The target was D,D-heptose 1,7-bisphosphate phosphatase, a bacterial enzyme.

Target sequence: MLIILDRDGVINEYDGNYICCADDWHPIPGSIEAVARLCNAGHRIAIATNQSGIARGFYGLEELEAMHEKLECLVEAAGGCIDIIAYCPHHPDDHCHCRKPLTGLLEQIQSHYRLDSLDGAIMVGDSRKDLEAGVAGHCQPVLVRTGNGQDTERHLDARPIPGTEVVVYDNLSNFTDALLSAEGW

Starting minibinder: RPFNPDRPEDMDALRGRAFRYRQYAGLLDVSDAELDEKVAEAAQRAFERGASLTEASREVRRLLQ

The two are predicted to dock like this:
């Protein structure tokens, strides 16, 4: 199946501050291996990430590319493959269509695969924006507790996303364990 | 690992990197069809040379210049 991942707080360590270069970009322990395990089980991996640090002037496209090359190299060394990284470079005030919780990044991914619908895809994130983008894009939303995910879980308990239930895991590795165990039936 | 166009994941990854480059470089006049054409050309060259996905991606960038 198609699995769409947020980057920050799902794949890499994230404390709410901008990550401005590859030297400051660090995988969450187990996340690279989880991506590779999903690939080896026949799943397709795409990334949808908001990167407003570009519009804010904190880093440029060269720095973003270096971070994504580091990610891609690590996943490839672990035996996996990332099909596409879709990113939004805009400021929240730019009113673009791609910044999550809007669906423009998911639409780019859908178009890449030439799919009529994202039905059956999974959207994994650590923030409400990820889950809302996933729901609006017709994906099954999944929350991880890494990054902002613990705060997101508490806020969901108080203000659920209408029309869906969000399944929650401790991290991407835990999600991967659960998914692959169910498939091994 | 050498790039192999018969692996769907290699072609999807090459195409995904090409789309990312088009966005970075502001190549607004390059259509999806033109991009796919350059991806296919780069994929064939990479396969013939036993080149990596990274080398194939660089070839797409060269073909777009």
């Amino acid at each position: 199946m198609l699995i769409i991942l947020d980057r920050d707080g799902v794949i890499n360590e994230y404390d709410g501050n901008y990550i401005c270069c590859a030297d400051d970009w660090h995988p969450i322990p187990g996340s690279i291996e989880a991506v590779a395990r999903l690939c080896n089980a026949g799943h397709r991996i795409a990334i949808a990430t908001n990167q407003s640090g570009i519009a804010r002037g904190f880093y440029g496209l060269e720095e973003l590319e270096a971070m994504h090359e580091k990610l891609e190299c690590l996943v490839e060394a672990a035996g996996g493959c990332i099909d596409i990284i879709a990113y939004c470079p805009h400021h929240p005030d730019d009113h673009c269509h791609c910044r999550k919780p809007l669906t423009g990044l998911l639409e780019q991914i859908q178009s890449h695969y030439r799919l009529d619908s994202l039905d059956g895809a999974i959207m994994v994130g650590d923030s409400r924006k990820d889950l809302e983008a996933g729901v609006a894009g017709h994906c099954q939303p999944v929350l991880v507790r890494t990054g902002n995910g613990q705060d997101t879980e508490r806020h969901l308990d108080a203000r659920p996303i209408p029309g869906t239930e969000v399944v929650v895991y401790d991290n991407l590795s835990n999600f991967t364990d659960a998914l692959l165990s169910a498939e091994g039936w | 690992r050498p790039f192999n166009p018969d692996r769907p994941e290699d072609m999807d990854a090459l195409r995904g990197r090409a789309f990312r480059y088009r966005q970075y470089a502001g190549l607004l006049d390059v259509s999806d069809a033109e991009l796919d054409e350059k991806v296919a050309e780069a994929a064939q060259r990479a396969f013939e040379r036993g080149a990596s996905l990274t080398e194939a991606s660089r070839e797409v960038r060269r073909l777009l210049q």

All structures and binding outcomes here were predicted from computer models of the complex, and none was measured.

The first round changed the binder's glutamine 23 to arginine. This first-helix glutamine lay against the target's Tyr87 and hydrogen-bonded to its backbone. Predicted binding by the variant trailed that of the starting design. No reliable pose emerged, but arginine may have been too long to make the same bond.

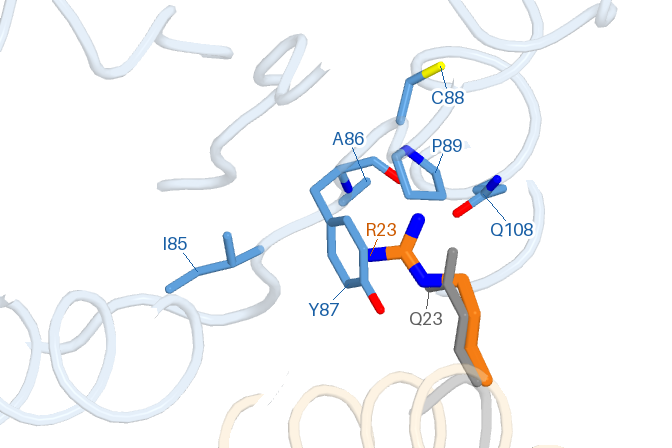
Glutamine 23 to arginine, overlaid on the earlier pose near the target's Tyr87 and Pro89, with the old side chain gray, the new one orange and target residues blue. These views use one predicted model apiece and draw its polar contacts as dashes; the text counts only contacts that most of the models share.

Round two swapped the binder's glycine 16 to asparagine. The glycine, also in the first helix, only grazed the target's Asp83, Ile84 and His112. With this swap, the starting design was expected to remain by far the better binder. The variant could not be placed confidently, perhaps because there was no room for a side chain here.

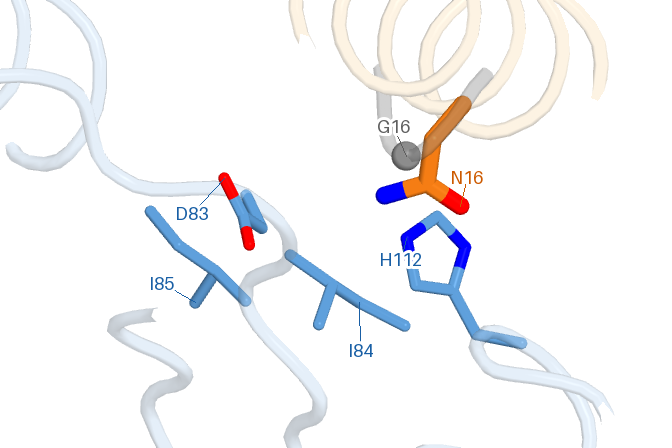
Glycine 16 to asparagine, with the target's Asp83, Ile84 and His112.

Round three changed the binder's glutamine 23 to phenylalanine, replacing the amide that bonded to the backbone of the target's Tyr87. In silico, affinity fell sharply. The pose was uncertain, but a phenyl ring offers no substitute for that hydrogen bond, which was a likely cost.

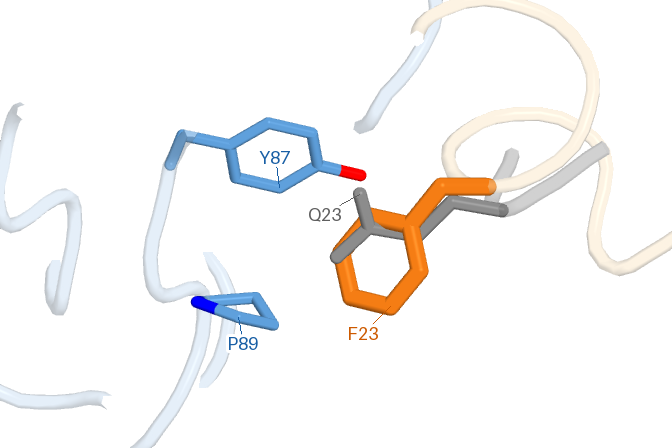
Glutamine 23 to phenylalanine, beside the target's Tyr87 and Pro89.

Round four took the binder's aspartate 12 to glutamate. This first-helix aspartate formed a salt bridge with the target's Arg44, rested against the similarly charged Asp83, and hydrogen-bonded through its own backbone to His112. The glutamate form was predicted to perform worse than the starting design. With no dependable pose, the cost of the extra methylene went unexplained.

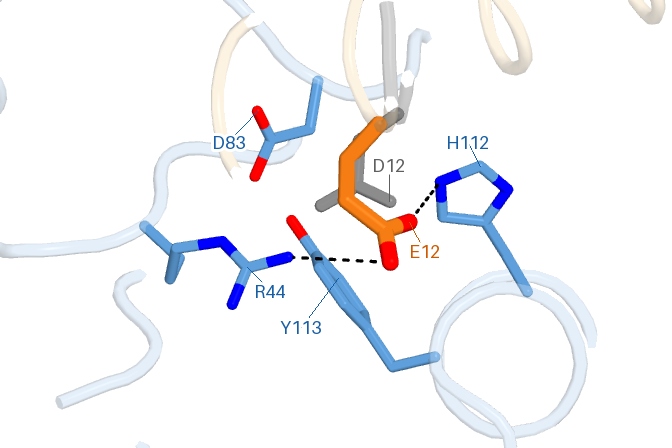
Aspartate 12 to glutamate, among the target's Arg44, Asp83, His112 and Tyr113.

Round five paired two binder swaps, glutamate 9 to glutamine and threonine 54 to valine. Glu9, in the first helix, brushed the target's Arg44, Cys81 and Asp83, while Thr54, in the third, had no steady contact. Together the swaps strengthened predicted binding, and both were kept. Gln9 settled against Arg44 and Cys81, and Val54 lightly touched the target's Glu76. Removing a negative charge near Asp83 may have helped, but neither swap could be credited alone.

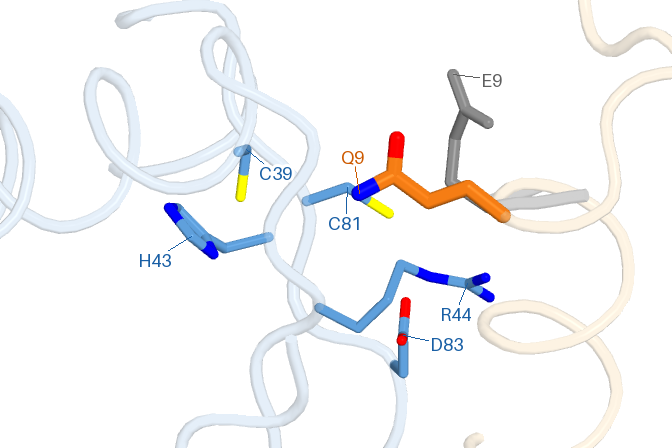
Glutamate 9 to glutamine, near the target's Arg44, Cys81 and Asp83.

Round six changed the binder's glutamine 9 to serine and arginine 17 to alanine. Gln9 leaned on the target's Arg44 and Cys81, and Arg17, in the first helix, formed salt bridges with the target's Glu72 and Glu76. Modelled binding fell far behind that of the best design so far, and no convincing pose was found. Alanine cannot pair with those glutamates, a plausible cause, though the shorter serine may have contributed.

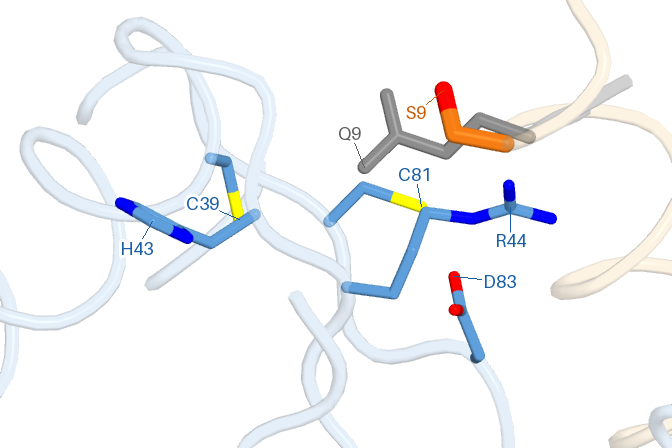
Glutamine 9 to serine, near the target's Arg44, Cys81 and Asp83.

Round seven swapped the binder's arginine 15 to lysine. This first-helix arginine lay against the target's His112 and hydrogen-bonded to its backbone, close to the positive Arg114. The best design so far was predicted to remain the better binder. Lys15 only skimmed His112, and the binder's Asp12 and Gln23 lost packing, although its Val54 reached the target's Cys73 and its Arg58 paired with Glu69. Charge alone seemed insufficient here without arginine's flat, hydrogen-bonding guanidinium group.

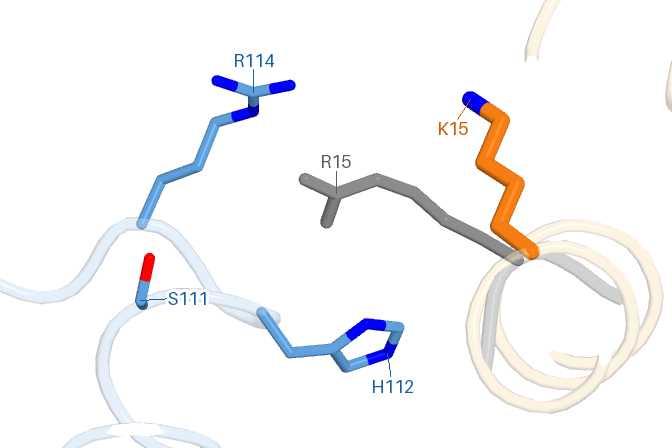
Arginine 15 to lysine, beside the target's Ser111, His112 and Arg114.

Round eight combined the binder's glutamine 9 to phenylalanine with arginine 20 to lysine. Gln9 touched the target's Arg44 and Cys81. Arg20, in the first helix, bridged the target's helical Glu65 and Glu72 while lying on the strand residues Ile85 and Tyr87. Computed affinity dropped steeply, and the pose was unreliable. Lysine may have been unable to span both glutamates, or the new ring may have fitted poorly.

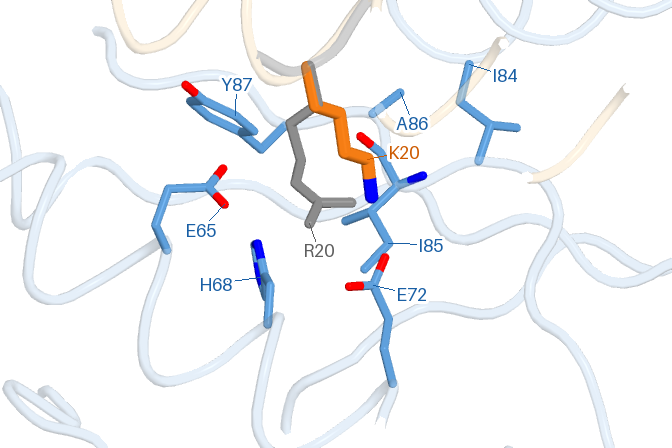
Arginine 20 to lysine, overlaid on the earlier pose near the target's Glu65, Glu72, Ile85 and Tyr87.

Round nine changed the binder's tyrosine 24 to arginine. The tyrosine, in the first helix, rested on the target's Leu61 and Glu65. The arginine form was predicted to outperform the best design so far, and was carried forward. Arg24 kept both contacts and added a salt bridge to Glu65, while the binder's Arg61 lost its own bridge to that residue. Arginine probably suited this spot because its hydrocarbon stem could cover the leucine while its tip met the acid.

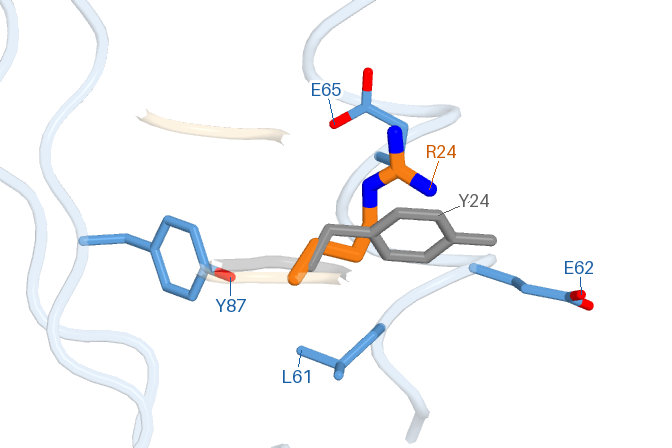
Tyrosine 24 to arginine, with the target's Leu61, Glu62, Glu65 and Tyr87.

Round ten swapped the binder's alanine 13 to lysine. This first-helix alanine made glancing contact with the target's loop of Cys81, Ile82 and Asp83. The swap greatly weakened predicted binding and left no trustworthy pose. Lysine might have paired with Asp83, but its bulk was perhaps too much so near the loop.

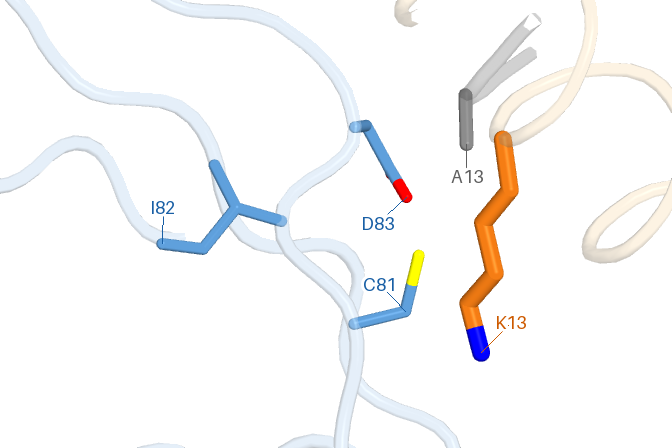
Alanine 13 to lysine, facing the target's Cys81, Ile82 and Asp83.

Round eleven took the binder's glycine 16 to leucine, at the spot that just reached the target's Asp83, Ile84 and His112. Predicted binding lagged far behind that of the best design so far, with no settled pose. A polar and a hydrophobic replacement had both fared badly, suggesting that the helix needed glycine to lie close to the target.

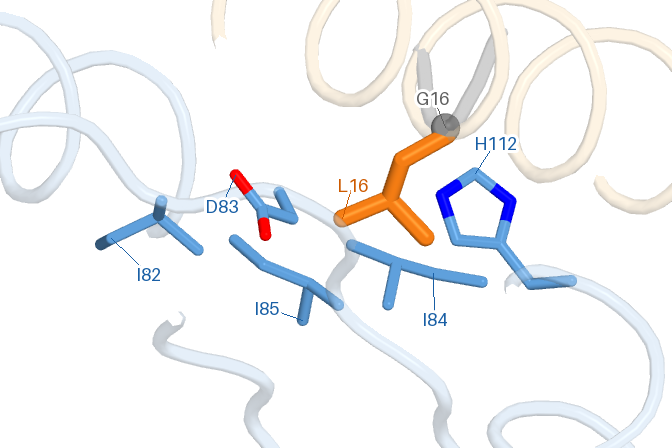
Glycine 16 to leucine, overlaid on the earlier pose near the target's Asp83, Ile84 and His112.

Round twelve changed the binder's glutamine 23 to leucine, again at the contact with the ring and backbone of the target's Tyr87. The best design so far was expected to stay well ahead, and the variant's placement was uncertain. Leucine is close to glutamine in size, so this result, with those for arginine and phenylalanine, pointed to a need for a well-placed amide.

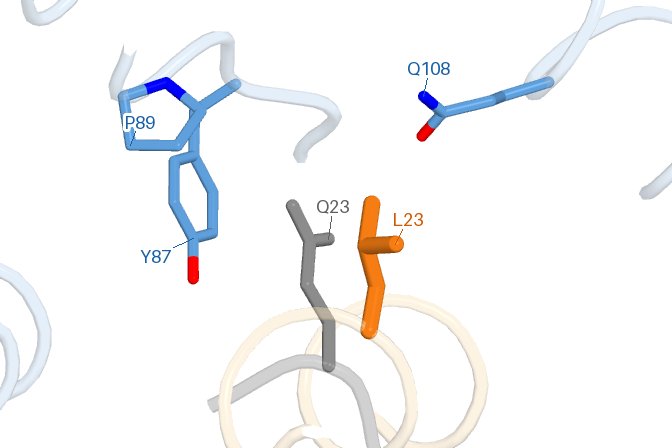
Glutamine 23 to leucine, near the target's Tyr87, Pro89 and Gln108.

Round thirteen paired the binder's aspartate 12 to asparagine with alanine 13 to valine. Asp12 bridged to the target's Arg44, lay against Asp83 and Tyr113, and bonded through its backbone to His112. Ala13 skimmed the target's Cys81 to Asp83 loop. In silico, the pair lowered affinity greatly. Asn12 kept the Asp83 and His112 contacts but lost Arg44 and Tyr113, and Val13 pressed on Cys81. The pose shifted, and the binder's Arg20 and Arg24 lost their packing on the target's Tyr87 and Leu61, respectively. The branched valine may have displaced the helix, though the asparagine could not be ruled out.

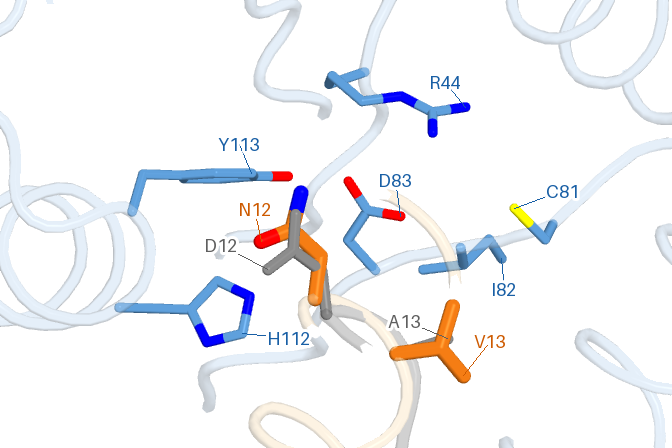
Aspartate 12 to asparagine and alanine 13 to valine, with the target's Arg44, Cys81, Asp83, His112 and Tyr113.

Round fourteen revisited aspartate 12 to glutamate, now in a binder carrying Gln9, Arg24 and Val54. The aspartate still contacted the target's Arg44, Asp83, His112 and Tyr113. This form was predicted to bind better than the best design so far, and was kept. Glu12 gave up the Arg44 salt bridge but held the other contacts, added a side-chain hydrogen bond to His112, and no longer showed a charge clash with Asp83. The binder's Phe19 gained packing on the target's Ile84, while Gln9 left Arg44. The longer chain probably placed its charge more comfortably. Since the same swap had lost in round four, its value apparently depended on the surrounding sequence.

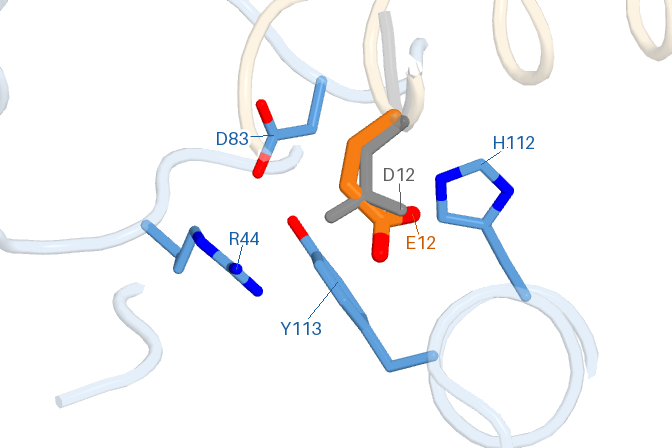
Aspartate 12 to glutamate, with the target's Arg44, Asp83, His112 and Tyr113.

Round fifteen swapped the binder's arginine 24 to isoleucine. The arginine covered the target's Leu61 and was salt-bridged to Glu65. The swap severely weakened modelled binding. Ile24 packed on Leu61, Glu65 and Tyr87 but could form no salt bridge. The binder's Arg15 lost its hold on the target's His112, and Glu12 came off Asp83. As in round seven, the binder's Val54 and Arg58 gained contacts with the target's Cys73 and Glu69. These apparently could not offset the losses along the first helix.

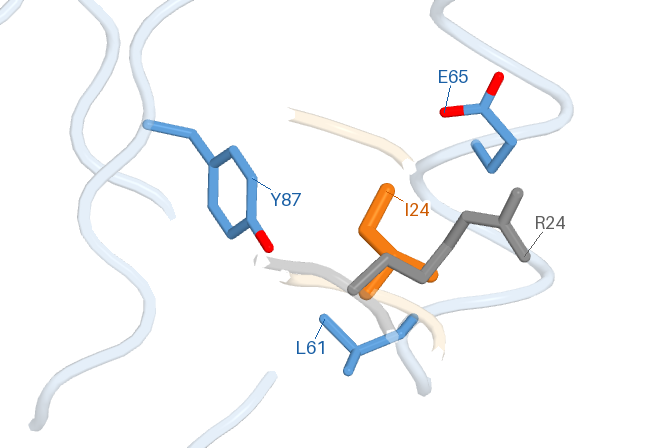
Arginine 24 to isoleucine, beside the target's Leu61, Glu65 and Tyr87.

Round sixteen changed the binder's arginine 20 to histidine and leucine 53 to glutamate. Arg20 linked the target's Glu65 and Glu72 and lay over Ile85 and Tyr87, while Leu53, in the third helix, grazed the target's Glu76. Predicted binding fell well short of that of the best design so far, with no credible pose. Histidine is shorter and mostly uncharged, and Glu53 would put one acid near another, so either swap could have been responsible.

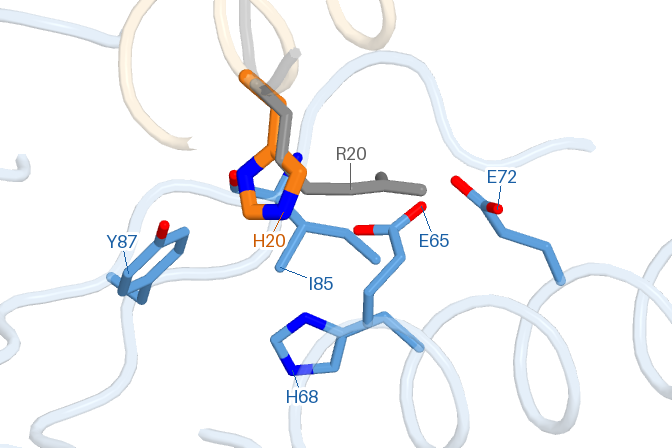
Arginine 20 to histidine, overlaid on the earlier pose near the target's Glu65, His68, Glu72, Ile85 and Tyr87.

Round seventeen took the binder's aspartate 36 to glutamate. This second-helix aspartate formed a salt bridge with the target's Arg114. The best design so far was predicted to remain much the stronger binder. The variant had no reliable pose, leaving it unclear why so conservative a swap cost so much.

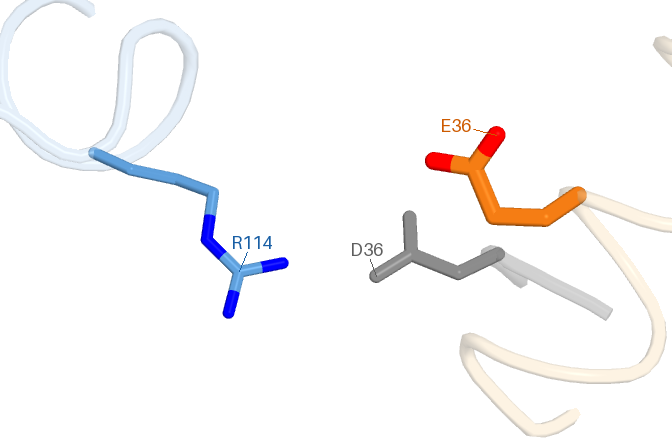
Aspartate 36 to glutamate, opposite the target's Arg114.

Round eighteen changed the binder's glutamate 12 to histidine. The glutamate lay against the target's Asp83 and Tyr113 and bonded to His112 through both backbone and side chain. Computed affinity rose, and the swap was kept. His12 retained the packing and the backbone bond but lost the side-chain bond, and the binder's Gln9 came off the target's Cys81. These contacts did not explain the gain, though an imidazole might sit more easily than an acid beside Asp83 and Tyr113.

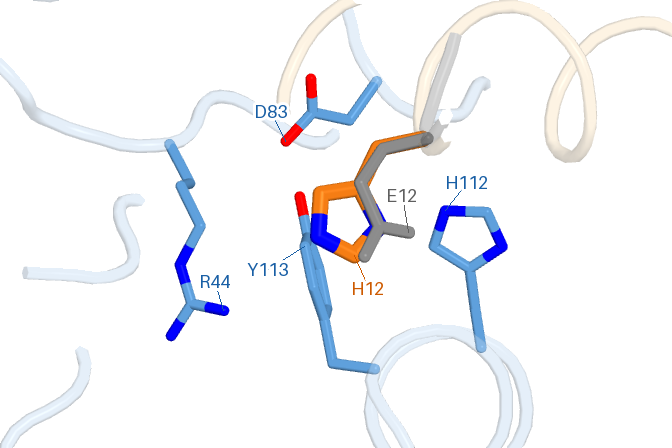
Glutamate 12 to histidine, among the target's Arg44, Asp83, His112 and Tyr113.

That design was the best overall, with a confidently modelled interface and predicted binding far better than at the start. It carried glutamate 9 to glutamine, aspartate 12 to histidine, tyrosine 24 to arginine and threonine 54 to valine.

Final sequence: RPFNPDRPQDMHALRGRAFRYRQRAGLLDVSDAELDEKVAEAAQRAFERGASLVEASREVRRLLQ

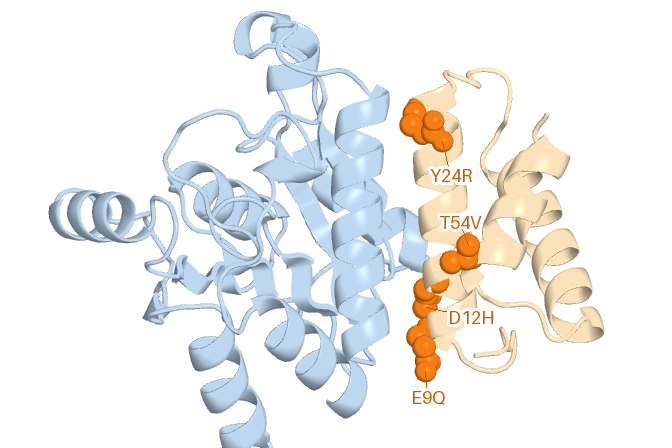
The whole final complex, with the target pale blue, the binder pale orange and the side chains that differ from the start as orange spheres.

For this target, the predictions favored an interface carried by the binder's first helix. Arginines at binder positions 17, 20 and 24 met the target's acidic stretch of Glu65, Glu72 and Glu76, with Arg20 and Arg24 also packing on nearby hydrophobic residues. The case for arginine was clearest at 24, since 17 and 20 were only changed in paired swaps. The models also preferred glutamine at 23 for the backbone of the target's Tyr87, arginine at 15 for His112, histidine at 12 against Asp83 and Tyr113, and aspartate at 36 for Arg114. The binder's Phe19 packed on the target's Ile84 and Gln108, but was never varied.

The predictions argued against adding a side chain at binder position 16, enlarging alanine 13, or trading the polar contacts at 23 and 24 for purely hydrophobic ones. Even swaps that preserved charge were disfavored at 15 and 36, suggesting that length and shape mattered along with charge.